# A nanobody at the Phe27 loop of a TfoX/Sxy protein

The starting design is a nanobody that gathers its three binding loops, the CDRs, around an exposed phenylalanine on a TfoX/Sxy family protein from Algiphilus sp. All structures and outcomes here come from a computer model's assessment of the interface, with nothing measured.

Target: MNADLQFAQLVADQLSEWAPIRPRRMFGGVGLFREGRMFALVYDGALYFKCNAQNAAAFDAVQAPAFCYHRQGRTIALSYRQAPEAAIDDADDLRGWADHAWRAALSKSHDTN

Starting nanobody: QVKLEESGGGLVQAGGSLRLSCAASGSLSSFNGVGWFRQAPGKEREFVADIRIGDGKTYYADSVKGRFTIYRDNYKNTVYLQMNSLKPEDTAVYYCNAVDVSRAREYWGQGTQVTVSS

In silico complex, binder last:
Amino acid sequence: MNADLQFAQLVADQLSEWAPIRPRRMFGGVGLFREGRMFALVYDGALYFKCNAQNAAAFDAVQAPAFCYHRQGRTIALSYRQAPEAAIDDADDLRGWADHAWRAALSKSHDTN
Amino acid sequence: QVKLEESGGGLVQAGGSLRLSCAASGSLSSFNGVGWFRQAPGKEREFVADIRIGDGKTYYADSVKGRFTIYRDNYKNTVYLQMNSLKPEDTAVYYCNAVDVSRAREYWGQGTQVTVSS
């Protein structure tokens, strides 16, 4: 069993009272989807939530790293930020982060286009 | 709107080969990854393989490693799944999937049937 998939399933289980969440393997990580939209991802043991202007300040306050990948000799930062470790340990806190990430996933994305 | 169209499915004898194609209406370079899932009757859709567009790194389900190869054509908007040493257990509808992480979107094709006879 892939460790990132196991972690993603744990996160999905903790969020089950918030919404049905489908973990899906993708290009070396695991996407977390609600209603066909990705609001979070797990990669290399870390959980990342979709961010926008409305939730960026909370991530900035804890200096959360952005999810990055390498493309054509460049590092590309995506609009996903690492969840605080404490959020993973508290289901109510996790739901709050997930809800803001979901709202970001529903909004029009202007951050990479 | 991005549209994905699978082709290359069909009936093949065990031990045979097929190559599936996934053509995208937009540029593949706008996705983070493109890959294949499959669904056999009465089972959940399962991951088969995908390719990370940025660096070409590939990932496979354990059940297909060494038999299936995923790759893209640099000049075409197409990702291929070469399936060798096919087994009856590979019988399924194969779906192309593309993921745009920045836009929080995924796209699915309509599927192509692969049937492997014993």

With each chain numbered sequentially, that phenylalanine is the target's Phe27. Nanobody framework residues rest against the target's Arg24 and Arg25, while CDR3 reaches its Arg37, Met38 and Lys50. This design is the current lead until a variant scores above it.

## The Phe27 loop and its surroundings

The first variant changes glycine 33 to aspartate in CDR1 and arginine 52 to aspartate in CDR2. Gly33 grazes the target's Phe27; Arg52 lies against that ring and hydrogen-bonds to the target's Tyr43. Predicted affinity falls, and the model cannot place the variant reliably. Two carboxylates may be poor neighbours for an aromatic ring.

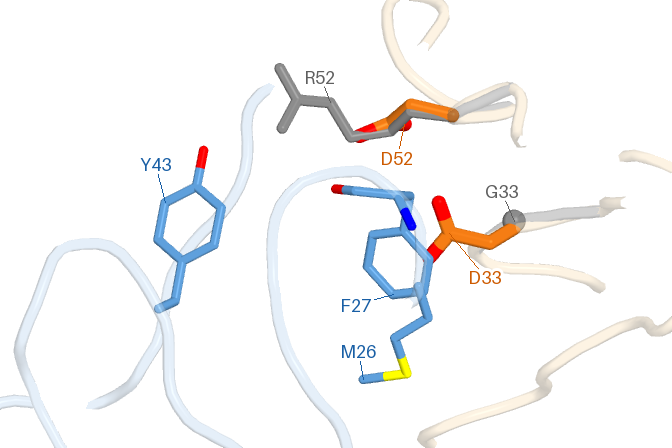
Glycine 33 and arginine 52 to aspartate, overlaid on the earlier pose near Met26, Phe27 and Tyr43, with old side chains gray, new ones orange and target residues blue. Here and below, any dashes link polar atoms that lie close in one sampled model; the text goes by what most predictions agree on, which may be fewer bonds.

Next, arginine 52 to tyrosine accompanies valine 101 to threonine in CDR3, where the valine touches the target's Phe27, Met38, Leu78 and Tyr80. The pair scores below the lead, with an uncertain pose. Threonine is valine's size, but its hydroxyl may fit badly in such oily surroundings.

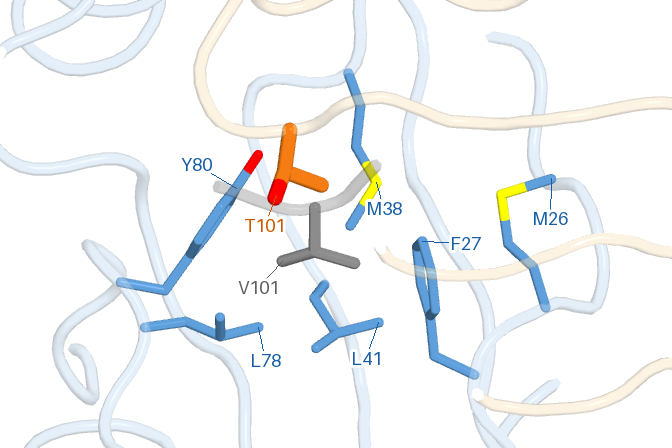
Valine 101 to threonine among the target's Phe27, Met38, Leu78 and Tyr80.

Asparagine 32 to aspartate comes with arginine 103 to glutamate. In CDR1, Asn32 contacts the target's Phe27 and hydrogen-bonds to its Tyr69; in CDR3, Arg103 only brushes the target's Ser109 and Asn113. Predicted affinity is lower, and no dependable pose emerges. Charge beside Phe27 is one possible cause.

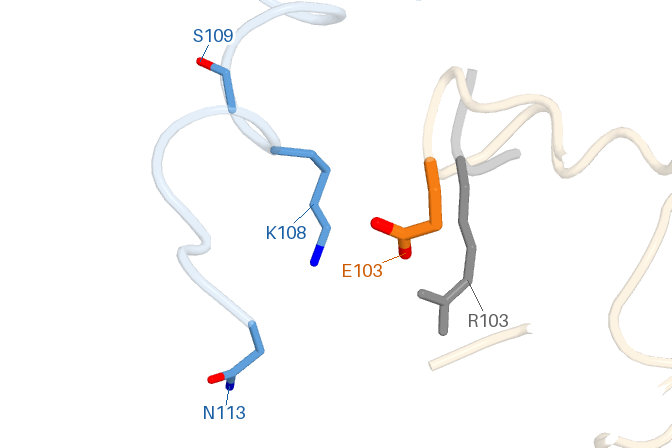
Arginine 103 to glutamate near the target's Lys108, Ser109 and Asn113.

Arginine 52 to tyrosine and valine 101 to threonine return, joined by serine 102 to lysine. This CDR3 serine hydrogen-bonds to the target's Thr112 and, through its backbone, Lys50. The trio is predicted to be damaging, again without a trustworthy pose. The original pair already scores below the lead, so lysine's role is unclear.

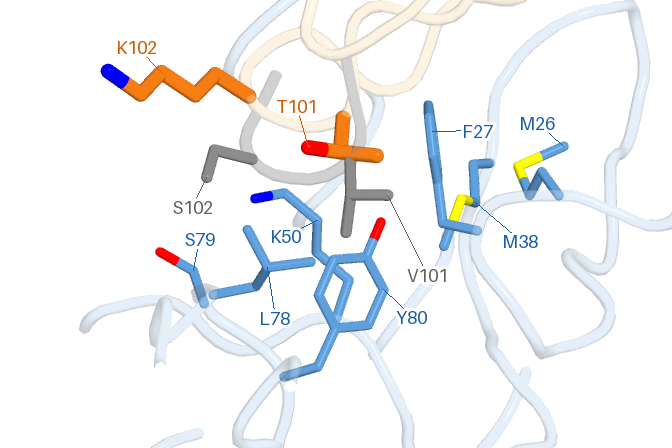
Valine 101 to threonine and serine 102 to lysine near the target's Met38, Lys50, Leu78 and Tyr80.

Another variant combines aspartate 50 to leucine with arginine 105 to aspartate. Asp50, in CDR2, rests on the target's Met26 and Phe27 and hydrogen-bonds to the Phe27 backbone; Arg105, in CDR3, sits near the target's like-charged Arg37. Predicted affinity drops and the placement is doubtful. Leucine cannot make that hydrogen bond, which may outweigh any relief of repulsion.

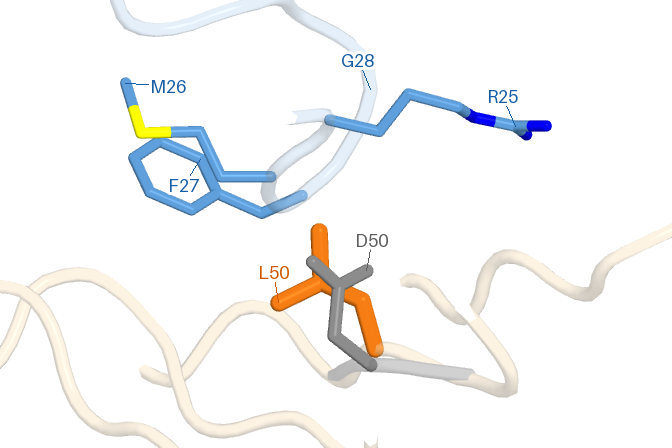
Aspartate 50 to leucine, overlaid on the earlier pose beside the target's Met26 and Phe27.

Tyrosine 59 to alanine removes a CDR2 ring that covers the target's Phe27 and Gly28, while arginine 103 to lysine alters a marginal contact. This scores below the lead, with no reliable pose. Losing the ring seems the likelier cause, since lysine preserves the charge.

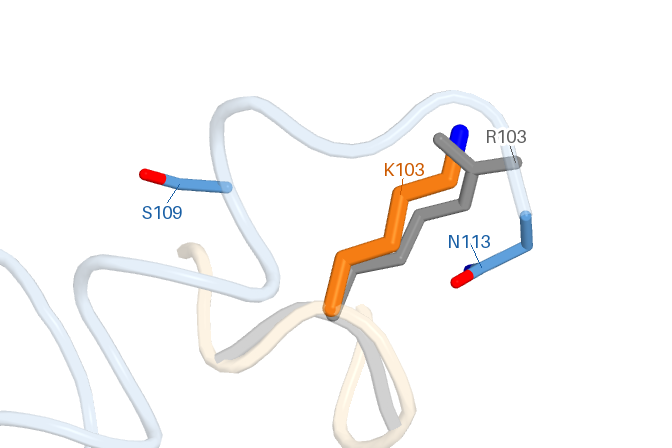
Arginine 103 to lysine near the target's Ser109 and Asn113.

Serine 29 to arginine, in CDR1, is paired with serine 102 to phenylalanine. Ser29's backbone hydrogen-bonds to the target's Arg71, and Ser102 lies by its Lys50 and Thr112. Predicted affinity is lower, and the pose is unresolved. Repulsion from Arg71 or crowding by the new ring could be responsible.

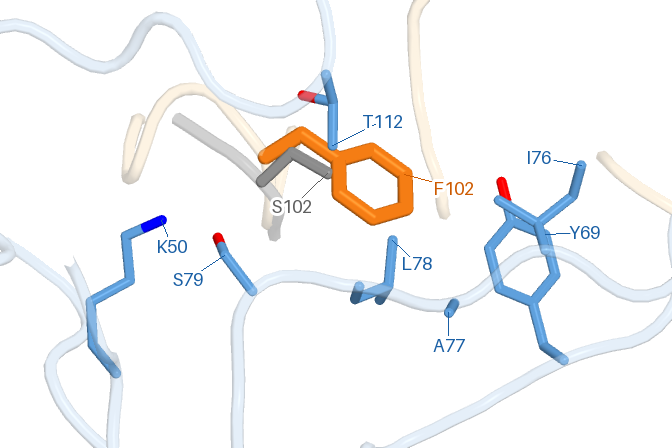
Serine 102 to phenylalanine, overlaid on the earlier pose near the target's Lys50, Leu78 and Thr112.

Aspartate 50 to glutamate and arginine 105 to lysine preserve the charges facing the target's Phe27 backbone and Arg37. The combination is predicted to be damaging and yields no convincing pose. Side-chain length may matter here as well as charge.

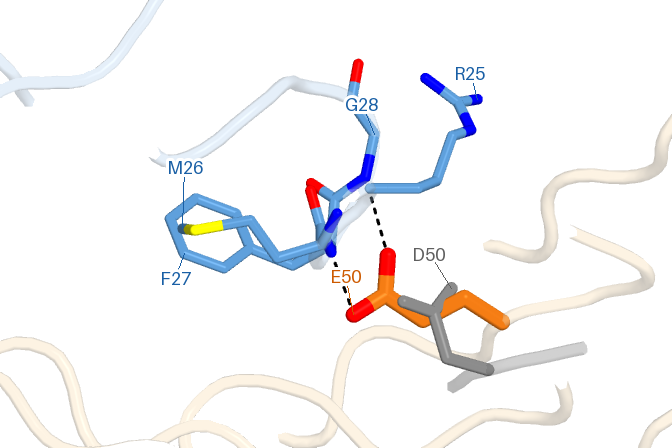
Aspartate 50 to glutamate beside the target's Arg25, Met26, Phe27 and Gly28.

Asparagine 32 to leucine, aspartate 50 to methionine and serine 102 to glutamine replace side chains that hydrogen-bond to the target's Tyr69, Phe27 and Thr112, respectively. Predicted affinity falls, with the placement left uncertain. Losing the Asp50 carboxylate is again a plausible cause.

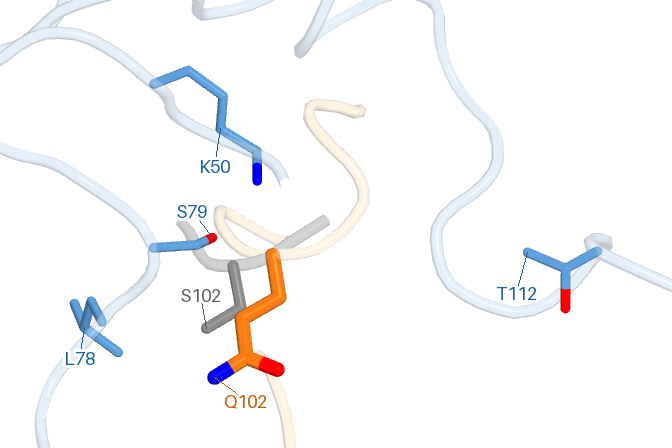
Serine 102 to glutamine near the target's Lys50, Ser79 and Thr112.

Asparagine 32 to isoleucine and tyrosine 59 to tryptophan alter two neighbours of the target's Phe27, while arginine 105 to glutamine removes the charge near its Arg37. Predicted affinity rises, making this the current lead. Ile32 packs against the target's Phe27 and Tyr69, Trp59 covers its Phe27 and Gly28, and Gln105 hydrogen-bonds to its Arg37. Although the nanobody's Arg52 and Val99 lose touch with Phe27, a more hydrophobic enclosure may suit the ring. No mutation can be credited alone.

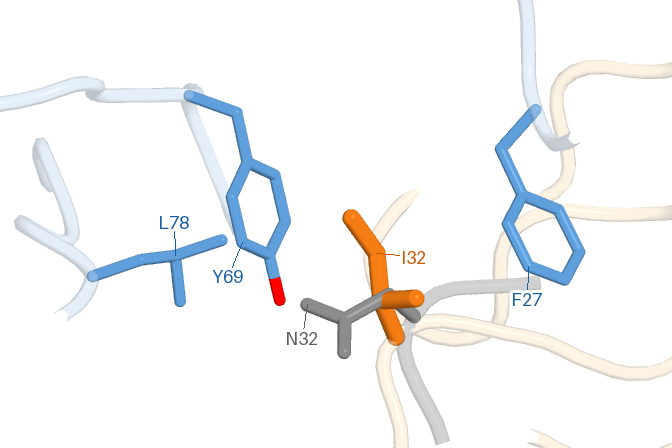
Asparagine 32 to isoleucine beside the target's Phe27, Tyr69 and Leu78.

On this lead, valine 34 to isoleucine changes a CDR1 residue that skims the target's Phe27, and aspartate 50 to glutamate lengthens the side chain bonded to its backbone. The variant scores below the lead. Glu50 keeps the hydrogen bond and Ile34 remains peripheral, while CDR3 trades contacts, losing Ser102's bond to the target's Lys50. The contacts offer no clear explanation.

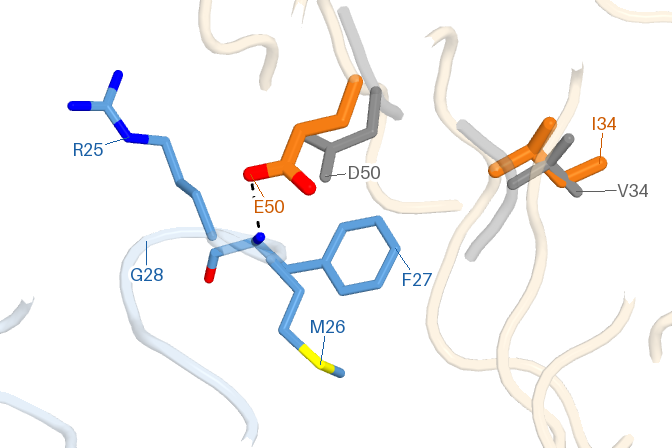
Aspartate 50 to glutamate and valine 34 to isoleucine near the target's Met26 and Phe27.

## CDR3 against Arg24 and Arg37

Glycine 54 to valine, in CDR2, comes with glutamate 106 to histidine, in CDR3. Gly54 lightly touches the target's Arg71 and Gln72; Glu106 forms a salt bridge with its Arg24 and lies against Phe33 and Gly36. Predicted affinity is much lower, with no credible pose. Valine may strain a turn that needs glycine's flexibility, or histidine may fit poorly.

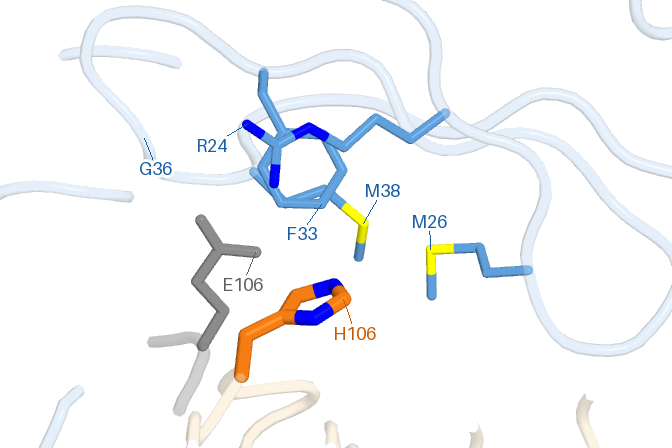
Glutamate 106 to histidine near the target's Arg24, Phe33 and Gly36.

Arginine 103 to aspartate reverses a charge that now grazes the target's Arg37, and glutamine 105 to arginine replaces a hydrogen-bond partner of that same residue. Predicted affinity rises sharply, and both mutations enter the lead. Asp103 forms a salt bridge and a backbone hydrogen bond with the target's Arg37, while Arg105 packs against it despite their like charges. The new charge pairing probably helps, though contacts also shift elsewhere: the nanobody's Asp55 now meets the target's Tyr69 and Arg71.

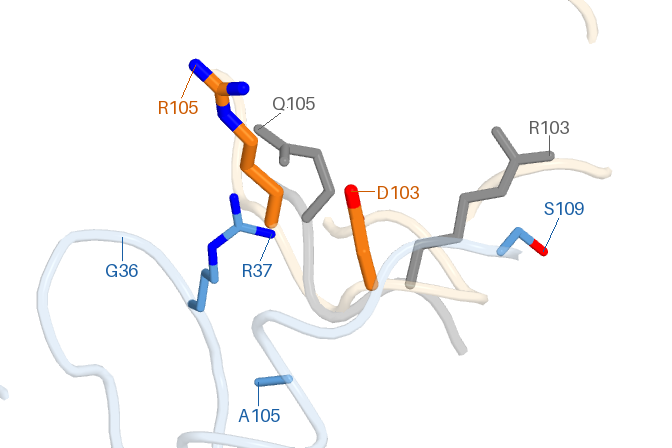
Arginine 103 to aspartate and glutamine 105 to arginine near the target's Gly36 and Arg37.

Asparagine 97 to serine and glutamate 106 to isoleucine remove CDR3's hydrogen bond and salt bridge to the target's Arg24. The pair is predicted to be tolerated, scoring about level with the lead, which stays. Ser97 makes no stable contact and Asp103 loses its salt bridge, but Ile106 retains the packing on the target's Phe33 and the backbone bond to its Gly36. Those contacts may matter more than the charge.

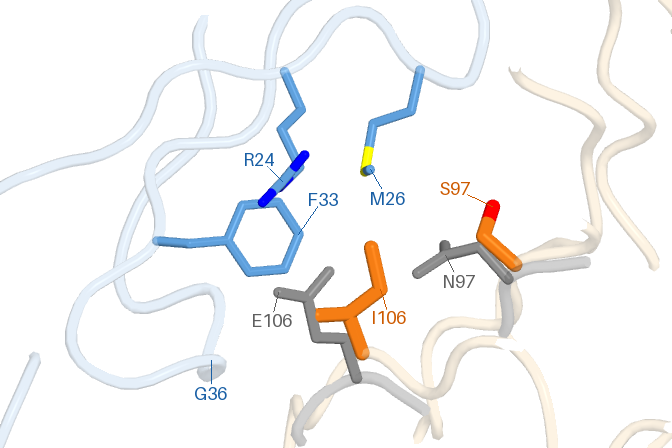
Glutamate 106 to isoleucine and asparagine 97 to serine near the target's Arg24, Phe33 and Gly36.

## CDR2 between Tyr69 and Phe27

Aspartate 55 to leucine changes the CDR2 residue resting on the target's Tyr69 and Arg71, and serine 102 to phenylalanine changes the one whose backbone bonds to its Lys50. Predicted affinity falls steeply. Leu55 touches the target's His70 and Arg71, while Phe102 meets its Ser109. The Lys50 bond and Asp103's salt bridge both disappear, suggesting that the ring displaces CDR3.

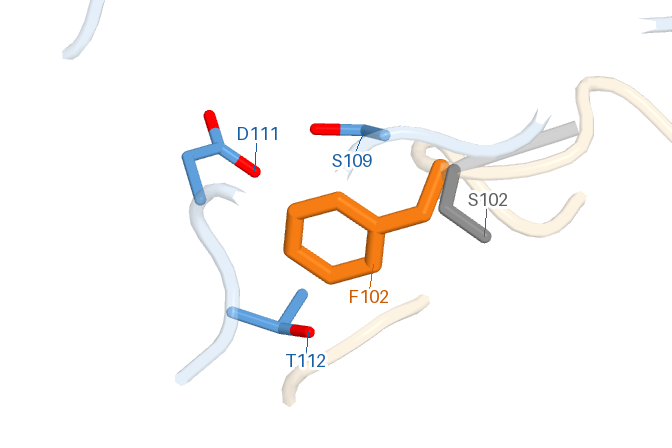
Serine 102 to phenylalanine near the target's Ser109, Asp111 and Thr112.

Aspartate 55 to leucine appears again, now with arginine 52 to methionine, where the arginine lies on the target's Phe27 and Tyr69. This is predicted to be advantageous and becomes the current lead. Met52 keeps those contacts and adds the target's Leu78. Leu55 nestles among the target's Tyr69, Arg71, Arg74, Thr75 and Ile76, with backbone hydrogen bonds to Tyr69 and Arg71. Nonpolar side chains seem to settle CDR2 against this strand, which points to Phe102 as the previous variant's problem.

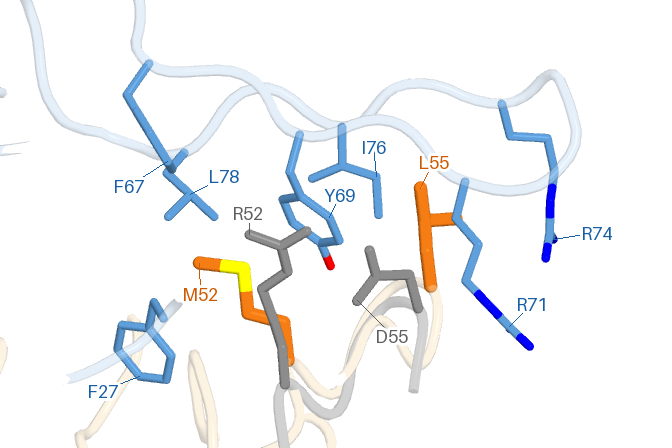
Aspartate 55 to leucine and arginine 52 to methionine among the target's Phe27, Tyr69, Arg71, Ile76 and Leu78.

Leucine 55 to serine shrinks that strand contact, and aspartate 103 to phenylalanine replaces the partner of the target's Arg37. The variant scores far below the lead. The pose shifts, Ser55 has no lasting contact, and Phe103 lands on the target's Met26, Met38 and Leu78. This new packing apparently cannot compensate for losing both anchors.

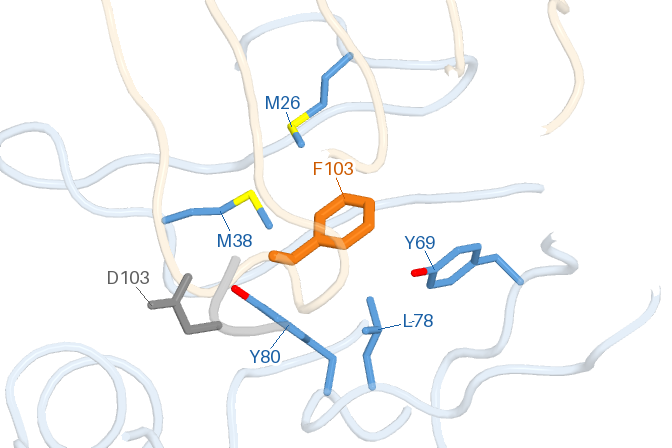
Aspartate 103 to phenylalanine near the target's Met26, Met38 and Leu78, with the old nanobody overlaid on the new pose.

Glycine 33 to arginine and aspartate 50 to leucine change the residue grazing the target's Phe27 and the one bonded to its backbone. Predicted affinity is far lower, and the model finds no firm placement. Arginine may crowd the ring, while leucine forfeits the hydrogen bond.

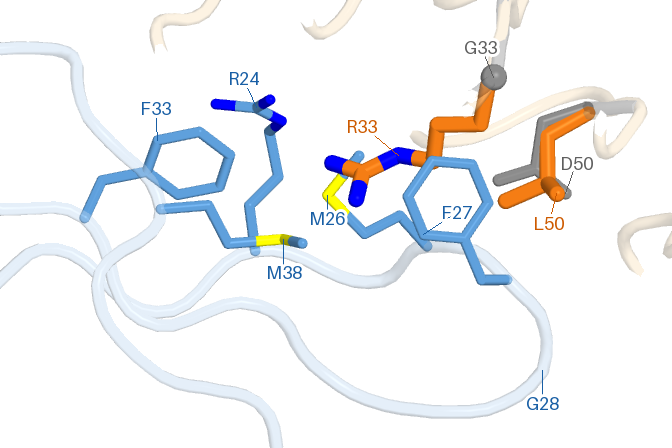
Glycine 33 to arginine and aspartate 50 to leucine, overlaid on the earlier pose near the target's Met26, Phe27 and Gly28.

## The whole interface

The best design carries Ile32, Met52, Leu55, Trp59 and Asp103, with Arg105 restored. Its modelled interface is confident, and its predicted affinity is far higher than the starting nanobody's.

Final nanobody: QVKLEESGGGLVQAGGSLRLSCAASGSLSSFIGVGWFRQAPGKEREFVADIMIGLGKTWYADSVKGRFTIYRDNYKNTVYLQMNSLKPEDTAVYYCNAVDVSDAREYWGQGTQVTVSS

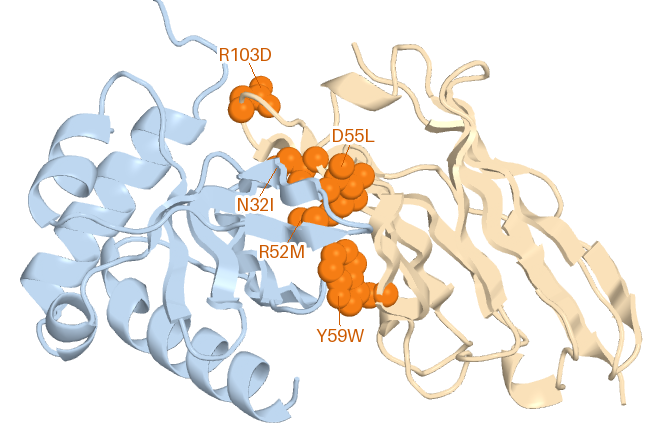
The final complex, with the target pale blue, the nanobody pale orange and side chains that differ from the start as orange spheres.

Because mutations arrive in groups, each preference is an inference. The predictions favor surrounding the target's Phe27 with hydrophobic side chains at nanobody positions 32, 52 and 59, with Asp50 bonding to its backbone. They favor leucine at position 55 against the target's Tyr69 to Ile76 stretch, and aspartate at 103 facing its Arg37. Position 106 appears to accept either glutamate or isoleucine against the target's Phe33.

The predictions also favor keeping the nanobody's Gly33, Gly54, Val101 and small Ser102. The changes to avoid are added carboxylates beside the target's Phe27, bulk at nanobody position 102, and replacement of Asp50, even by glutamate.